The target was a DUF3006 domain-containing protein from Gammaproteobacteria.

Target sequence: MKFDMSIDDNYASFIDKESGEAVFVESFDNVDFEVRIGTVTDSQEAGIIRAKTSDELNTKLEEVFRKFKGK

Starting nanobody (VHH), numbered sequentially: QVQLVESGGGLVQAGGSLRLSCAASGSIAGAKLLGWYRQAPGKQRELVAVIFGNGKILYADSVEGRSTISSDNAKNTVYLQLSSLKPEDTAVYYCNAVLRSRSSGRRFAHYWGQGTQVTVSS

All structures and binding outcomes described here were predicted computationally, and none was measured.

## Variant 1: L33E + F52W

The first variant combined L33E in CDR1 with F52W in CDR2 and was predicted to be strongly deleterious. Both original side chains had packed against I15, on a strand of the target, and the variant could not be placed with confidence. Disturbing this hydrophobic contact may have been costly, but neither substitution could be blamed individually. The starting design remained the current lead.

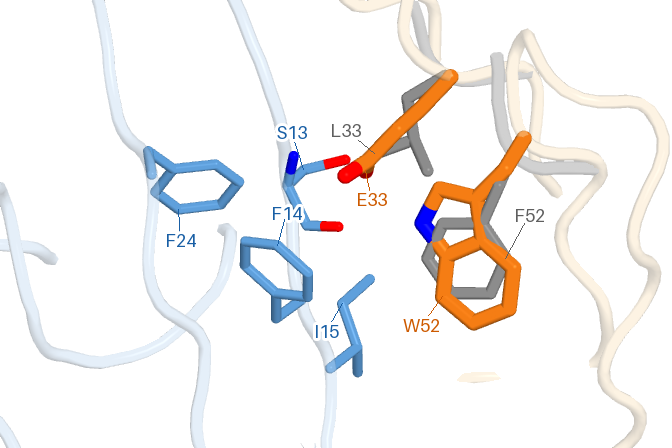
L33E + F52W laid onto the earlier pose, with old side chains in gray, new ones in orange and target residues S13, F14, I15 and F24 in blue. In every panel, a dashed line is a polar contact in that particular model; the text follows the consensus of the predictions, so the two can differ.

## Variant 2: L33M + L58K

Pairing L33M in CDR1 with L58K in CDR2 gave a far poorer predicted binder. The two leucines had rested against target I15 and K17, respectively, and no reliable complex emerged without them. Methionine preserved hydrophobic character, whereas lysine may have been repelled by target K17, although their effects were not separated.

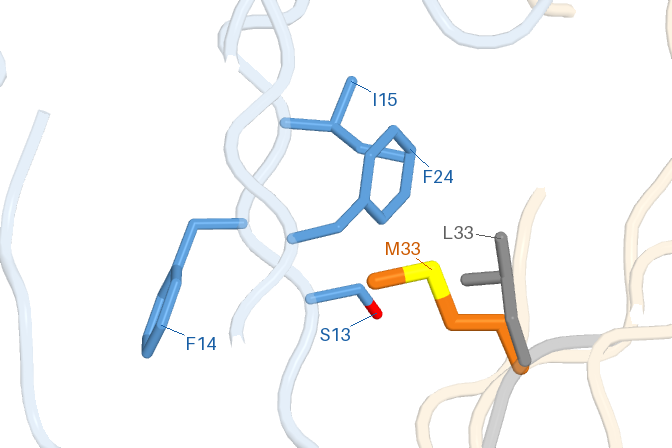
L33M superimposed on the earlier pose, with target S13, F14, I15 and F24.

## Variant 3: Y59F + F108K

Y59F in CDR2 and F108K in CDR3 were together predicted to diminish binding sharply. Binder Y59 had only grazed target K17, while binder F108 had packed against target Y11 and formed a backbone hydrogen bond to target E26. The variant's binding mode was uncertain. Exchanging an aromatic packing group for a charge seemed a likelier cause than removing a peripheral hydroxyl.

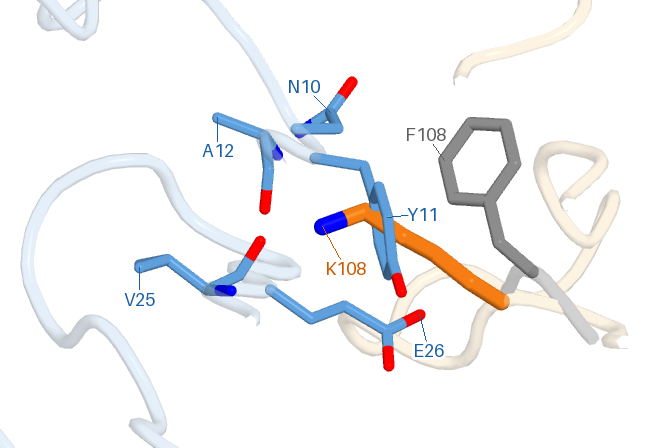
F108K overlaid on the earlier pose, with target N10, Y11, A12, V25 and E26.

## Variant 4: Y59L + G105D

The combination of Y59L in CDR2 and G105D in CDR3 was predicted to be harmful. The original residues had made only marginal contact with target K17 and F28, respectively, yet the variant had no dependable placement. Aspartate may have been a poor neighbor for the nonpolar ring of target F28, but such light contacts offered no firm explanation.

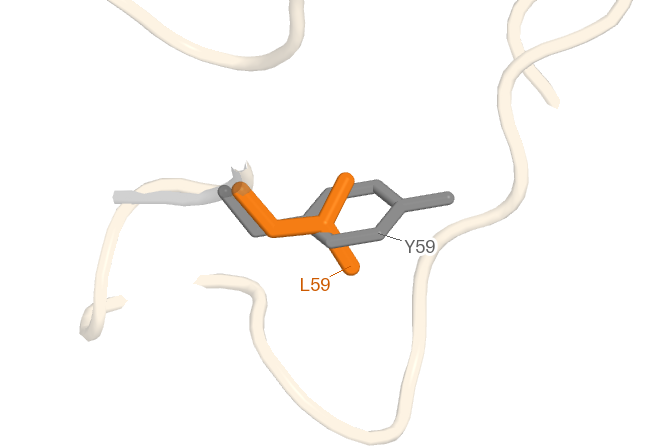
Y59L, with no target residue near enough to be drawn.

## Variant 5: L33E + G105I

L33E in CDR1, this time joined by G105I in CDR3, was predicted to boost binding. Where leucine had packed against target I15, binder E33 lay against target Y11 and hydrogen-bonded to target S13. Binder I105 packed against target F28, which glycine had scarcely reached. Both pairings made chemical sense, since a carboxylate can accept a hydrogen bond from serine and isoleucine offers an aromatic ring a nonpolar surface.

Elsewhere, binder Y59 gained a backbone hydrogen bond to target K17, binder R106 met target F28, and binder R107 formed a salt bridge with target E26. Binder F52 and R107 lost their packing against target I15 and N10, respectively, and the salt bridge from binder K56 to target D4 disappeared. The gain could not be apportioned between the substitutions, and both were carried forward in the current lead.

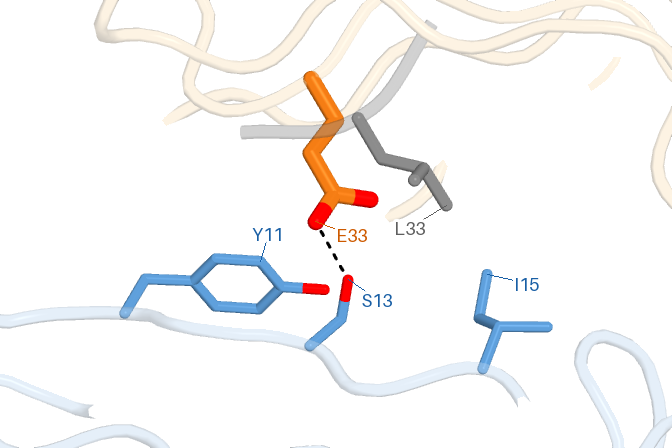
L33E beside target Y11, S13 and I15.

## Variant 6: F52W

Added to this lead, F52W in CDR2 was predicted to be beneficial. Phenylalanine had only brushed target S13, whereas tryptophan, whose indole carries a donor group, hydrogen-bonded to it. Binder E33 also gained a hydrogen bond to target Y11 as binder H110 lost its own. The variant became the current lead.

It differed from variant 1 only by G105I. The predicted value of L33E + F52W therefore depended on a residue in another loop, perhaps because isoleucine helped CDR3 settle against the target.

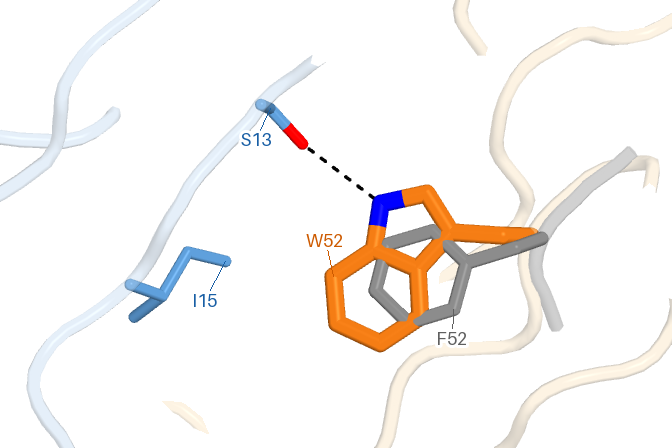
F52W beside target S13 and I15.

## Variant 7: E33A + F108Y

E33A in CDR1 together with F108Y in CDR3 was predicted to be severely damaging. Binder E33 had hydrogen-bonded to target Y11 and S13, and binder F108 had packed against target N10, Y11 and E26. No convincing arrangement was found for the variant. Alanine could not supply those hydrogen bonds, though the added tyrosine hydroxyl might also have contributed.

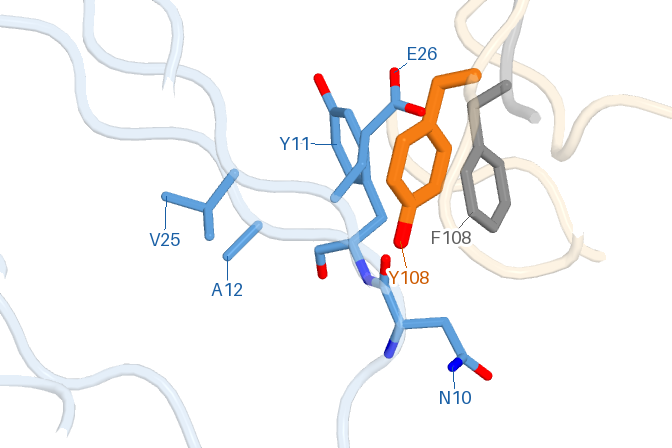
F108Y laid onto the earlier pose, with target N10, Y11, A12, V25 and E26.

## Variant 8: A29S

The CDR1 substitution A29S was predicted to be neutral. Neither alanine nor serine made persistent contact with the target, so the extra hydroxyl presumably had little to act on. The current lead was retained.

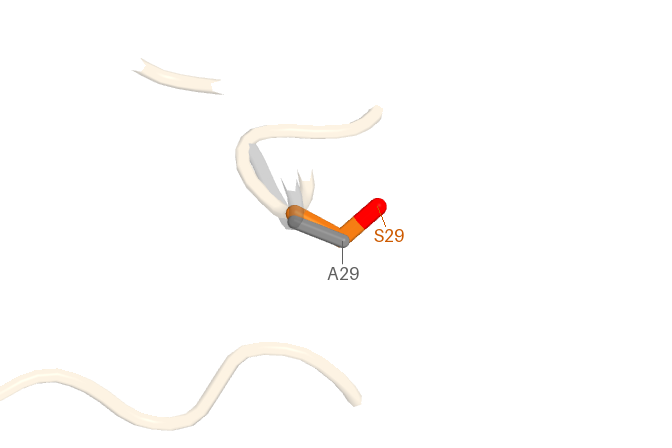
A29S, with no target residue within drawing distance.

## Variant 9: F108Y

On its own, F108Y in CDR3 produced a poorer predicted binder. Tyrosine still packed against target Y11 and made a backbone hydrogen bond to target E26, but no longer packed against target N10 or E26. Binder R106 left target F28 for a salt bridge with target E26, while binder W52 and R107 gained packing against target I15 and N10, respectively.

These gains apparently did not offset the poorer fit of the hydroxylated ring, and F108Y was not kept. The larger loss in variant 7 suggested that E33A had done additional harm.

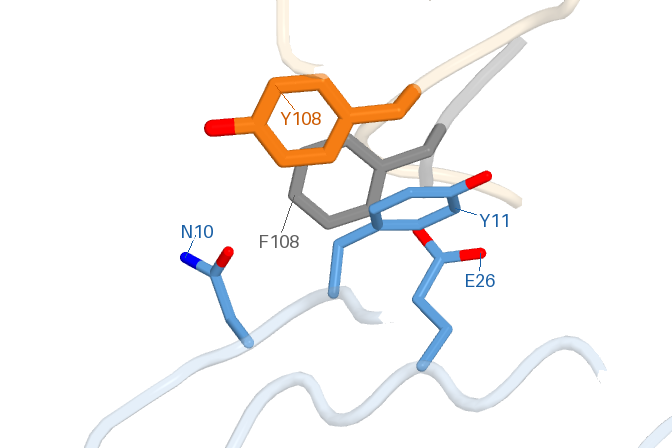
F108Y among target N10, Y11 and E26.

## Variant 10: R106K

R106K in CDR3 was predicted to be tolerated, without advantage. Lysine packed against target F28 as arginine had, suggesting that either long, positively charged side chain could lie along the ring. The current lead kept arginine.

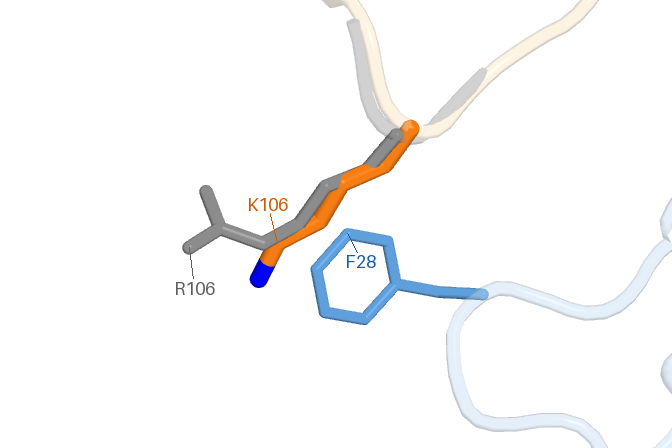
R106K next to target F28.

## Variant 11: L58I

In CDR2, L58I was predicted to diminish binding greatly and was not adopted. Leucine had packed against target K17, a loop residue, but isoleucine held no consistent contact. Because the two are isomers of similar hydrophobicity, shape was the probable cause: branching nearer the backbone may have kept isoleucine from meeting the lysine's aliphatic stem.

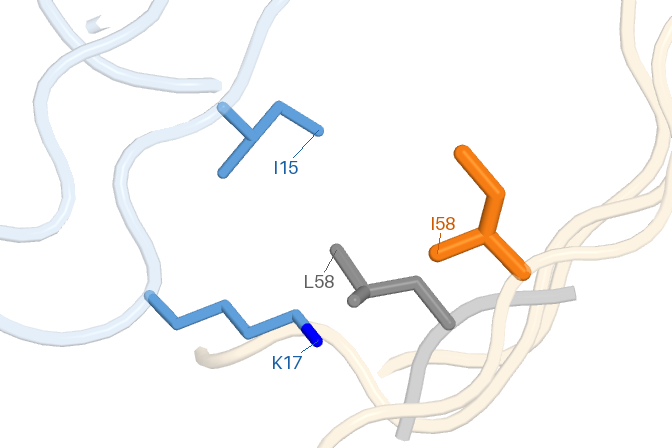
L58I with target I15 and K17.

## Variant 12: F108L

The CDR3 substitution F108L was predicted to be deleterious. Leucine preserved packing against target Y11 and E26 and made a backbone hydrogen bond to the latter, but lost the contact with target N10. Tyrosine had lost it too, which suggested that phenylalanine fitted this site better than either a smaller or a more polar side chain.

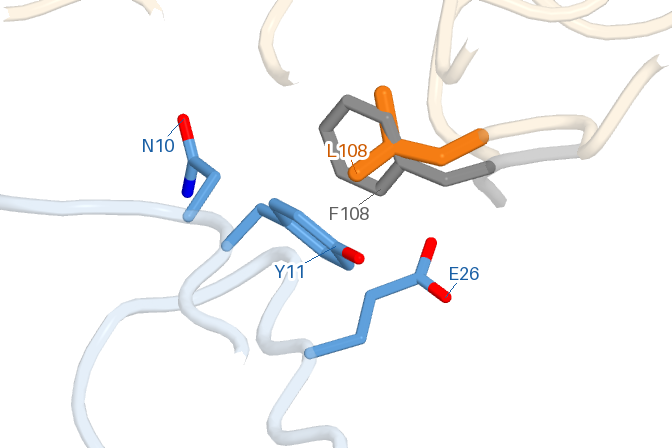
F108L among target N10, Y11 and E26.

## Variant 13: L58Q

A much poorer predicted binder resulted from L58Q in CDR2. With glutamine replacing the leucine that had rested against target K17, the complex could not be modelled confidently. Taken with L58I, and consistent with the variant containing L58K, this implied that the position needed both the nonpolar character and the shape of leucine.

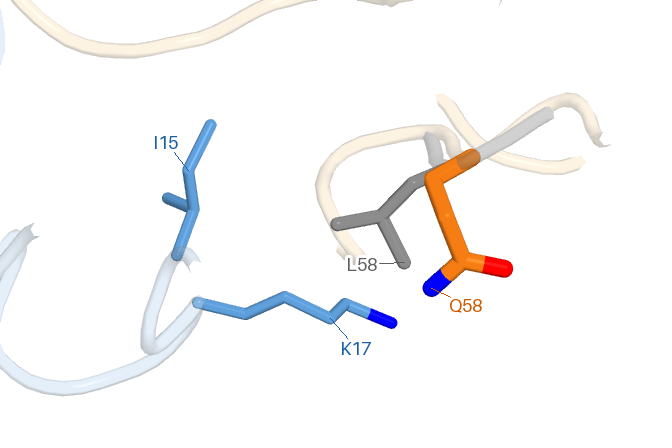
L58Q superimposed on the earlier pose, with target I15 and K17.

## Variant 14: I105K

I105K in CDR3 was predicted to be very harmful. Isoleucine touched target F28 only lightly in the current lead, and lysine found no stable partner. The binder shifted on the target, and its R106 and F108 lost their packing against target F28 and E26, respectively. Isoleucine may thus have mattered more for positioning CDR3 than for its own contact, and it was retained.

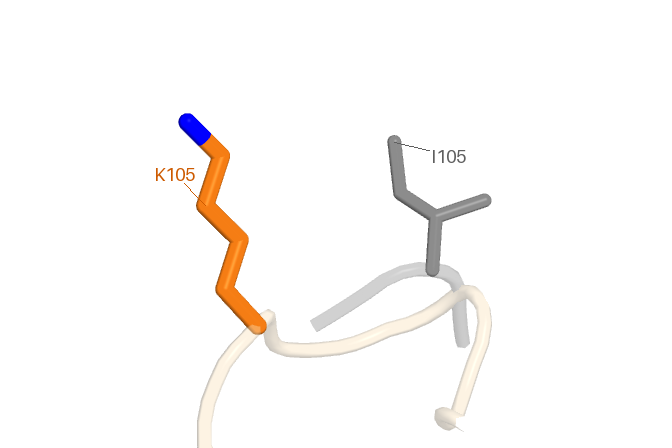
I105K with the old binder laid onto the new pose and no target residue close enough to be drawn.

## Variant 15: G30D

Introducing G30D into CDR1 was predicted to be harmless but no better. Neither residue engaged the target consistently, which probably explained why the charge was accommodated. Framework residue L47 of the binder gained packing against target K17 without evident benefit, and the current lead was unchanged.

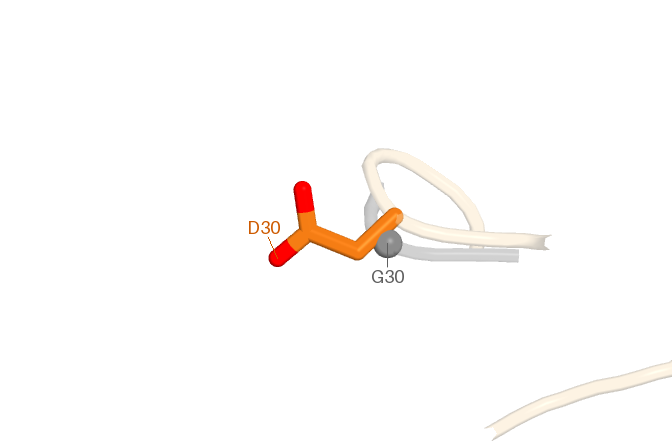
G30D, with no target residue near enough to appear.

## Variant 16: Y59T + R100G

Y59T in CDR2 combined with R100G in CDR3 was predicted to be advantageous. Threonine maintained the backbone hydrogen bond to target K17, which evidently did not require an aromatic ring. Binder R100 had made only glancing contact with target N10, and glycine made no lasting contact. Binder K32 gained a hydrogen bond to target N10, while binder R106 traded packing against target F28 for a salt bridge with target E26, also approaching the like charge of target R36.

Glycine may have allowed the loops to readjust, but neither substitution was tested alone. Both were carried forward.

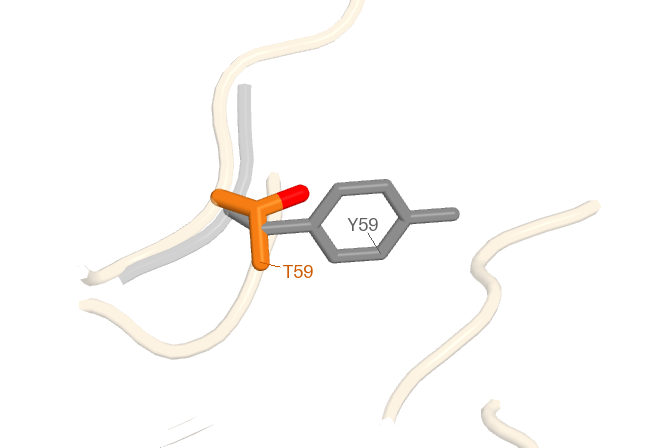
Y59T, with no target residue close enough to be shown.

## The resulting design and the target's preferences

The best design overall was variant 16, a far better predicted binder than the starting nanobody, with a confidently modelled interface. It carried L33E + F52W + Y59T + R100G + G105I.

Final sequence: QVQLVESGGGLVQAGGSLRLSCAASGSIAGAKELGWYRQAPGKQRELVAVIWGNGKILTADSVEGRSTISSDNAKNTVYLQLSSLKPEDTAVYYCNAVLGSRSSIRRFAHYWGQGTQVTVSS

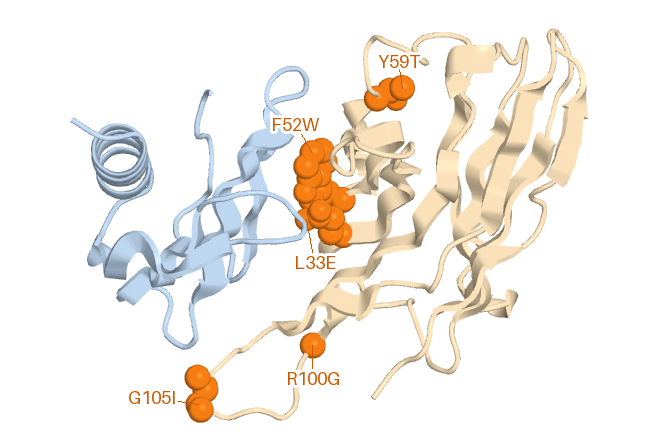
The whole final complex, with the target in pale blue, the binder in pale orange and side chains that differ from the start as orange spheres.

The predictions favored hydrogen-bonding partners for the target's strand residues Y11 and S13: glutamate at binder position 33 reached both, and tryptophan at 52 reached the serine. This pair was favorable with isoleucine at binder position 105, but not with glycine or lysine. Phenylalanine was preferred at binder position 108, against target N10, Y11 and E26, and leucine at 58, against target K17.

Several unvaried residues also carried the modelled interface. Binder K32 and V98 packed against target Y11, binder R107 against target N10 and F28, and binder H110 against target F24. In the binder's framework, D61 formed a salt bridge with target K17, while Y37, R45 and W112 covered target V40 and T41.

The predictions disfavored alanine at binder position 33, lysine at 105, and even conservative replacements at 58 and 108, whereas A29S, G30D and R106K made little difference. Overall, they favored polar partners for the target's hydroxyl groups, supported by nonpolar side chains of closely matched shape.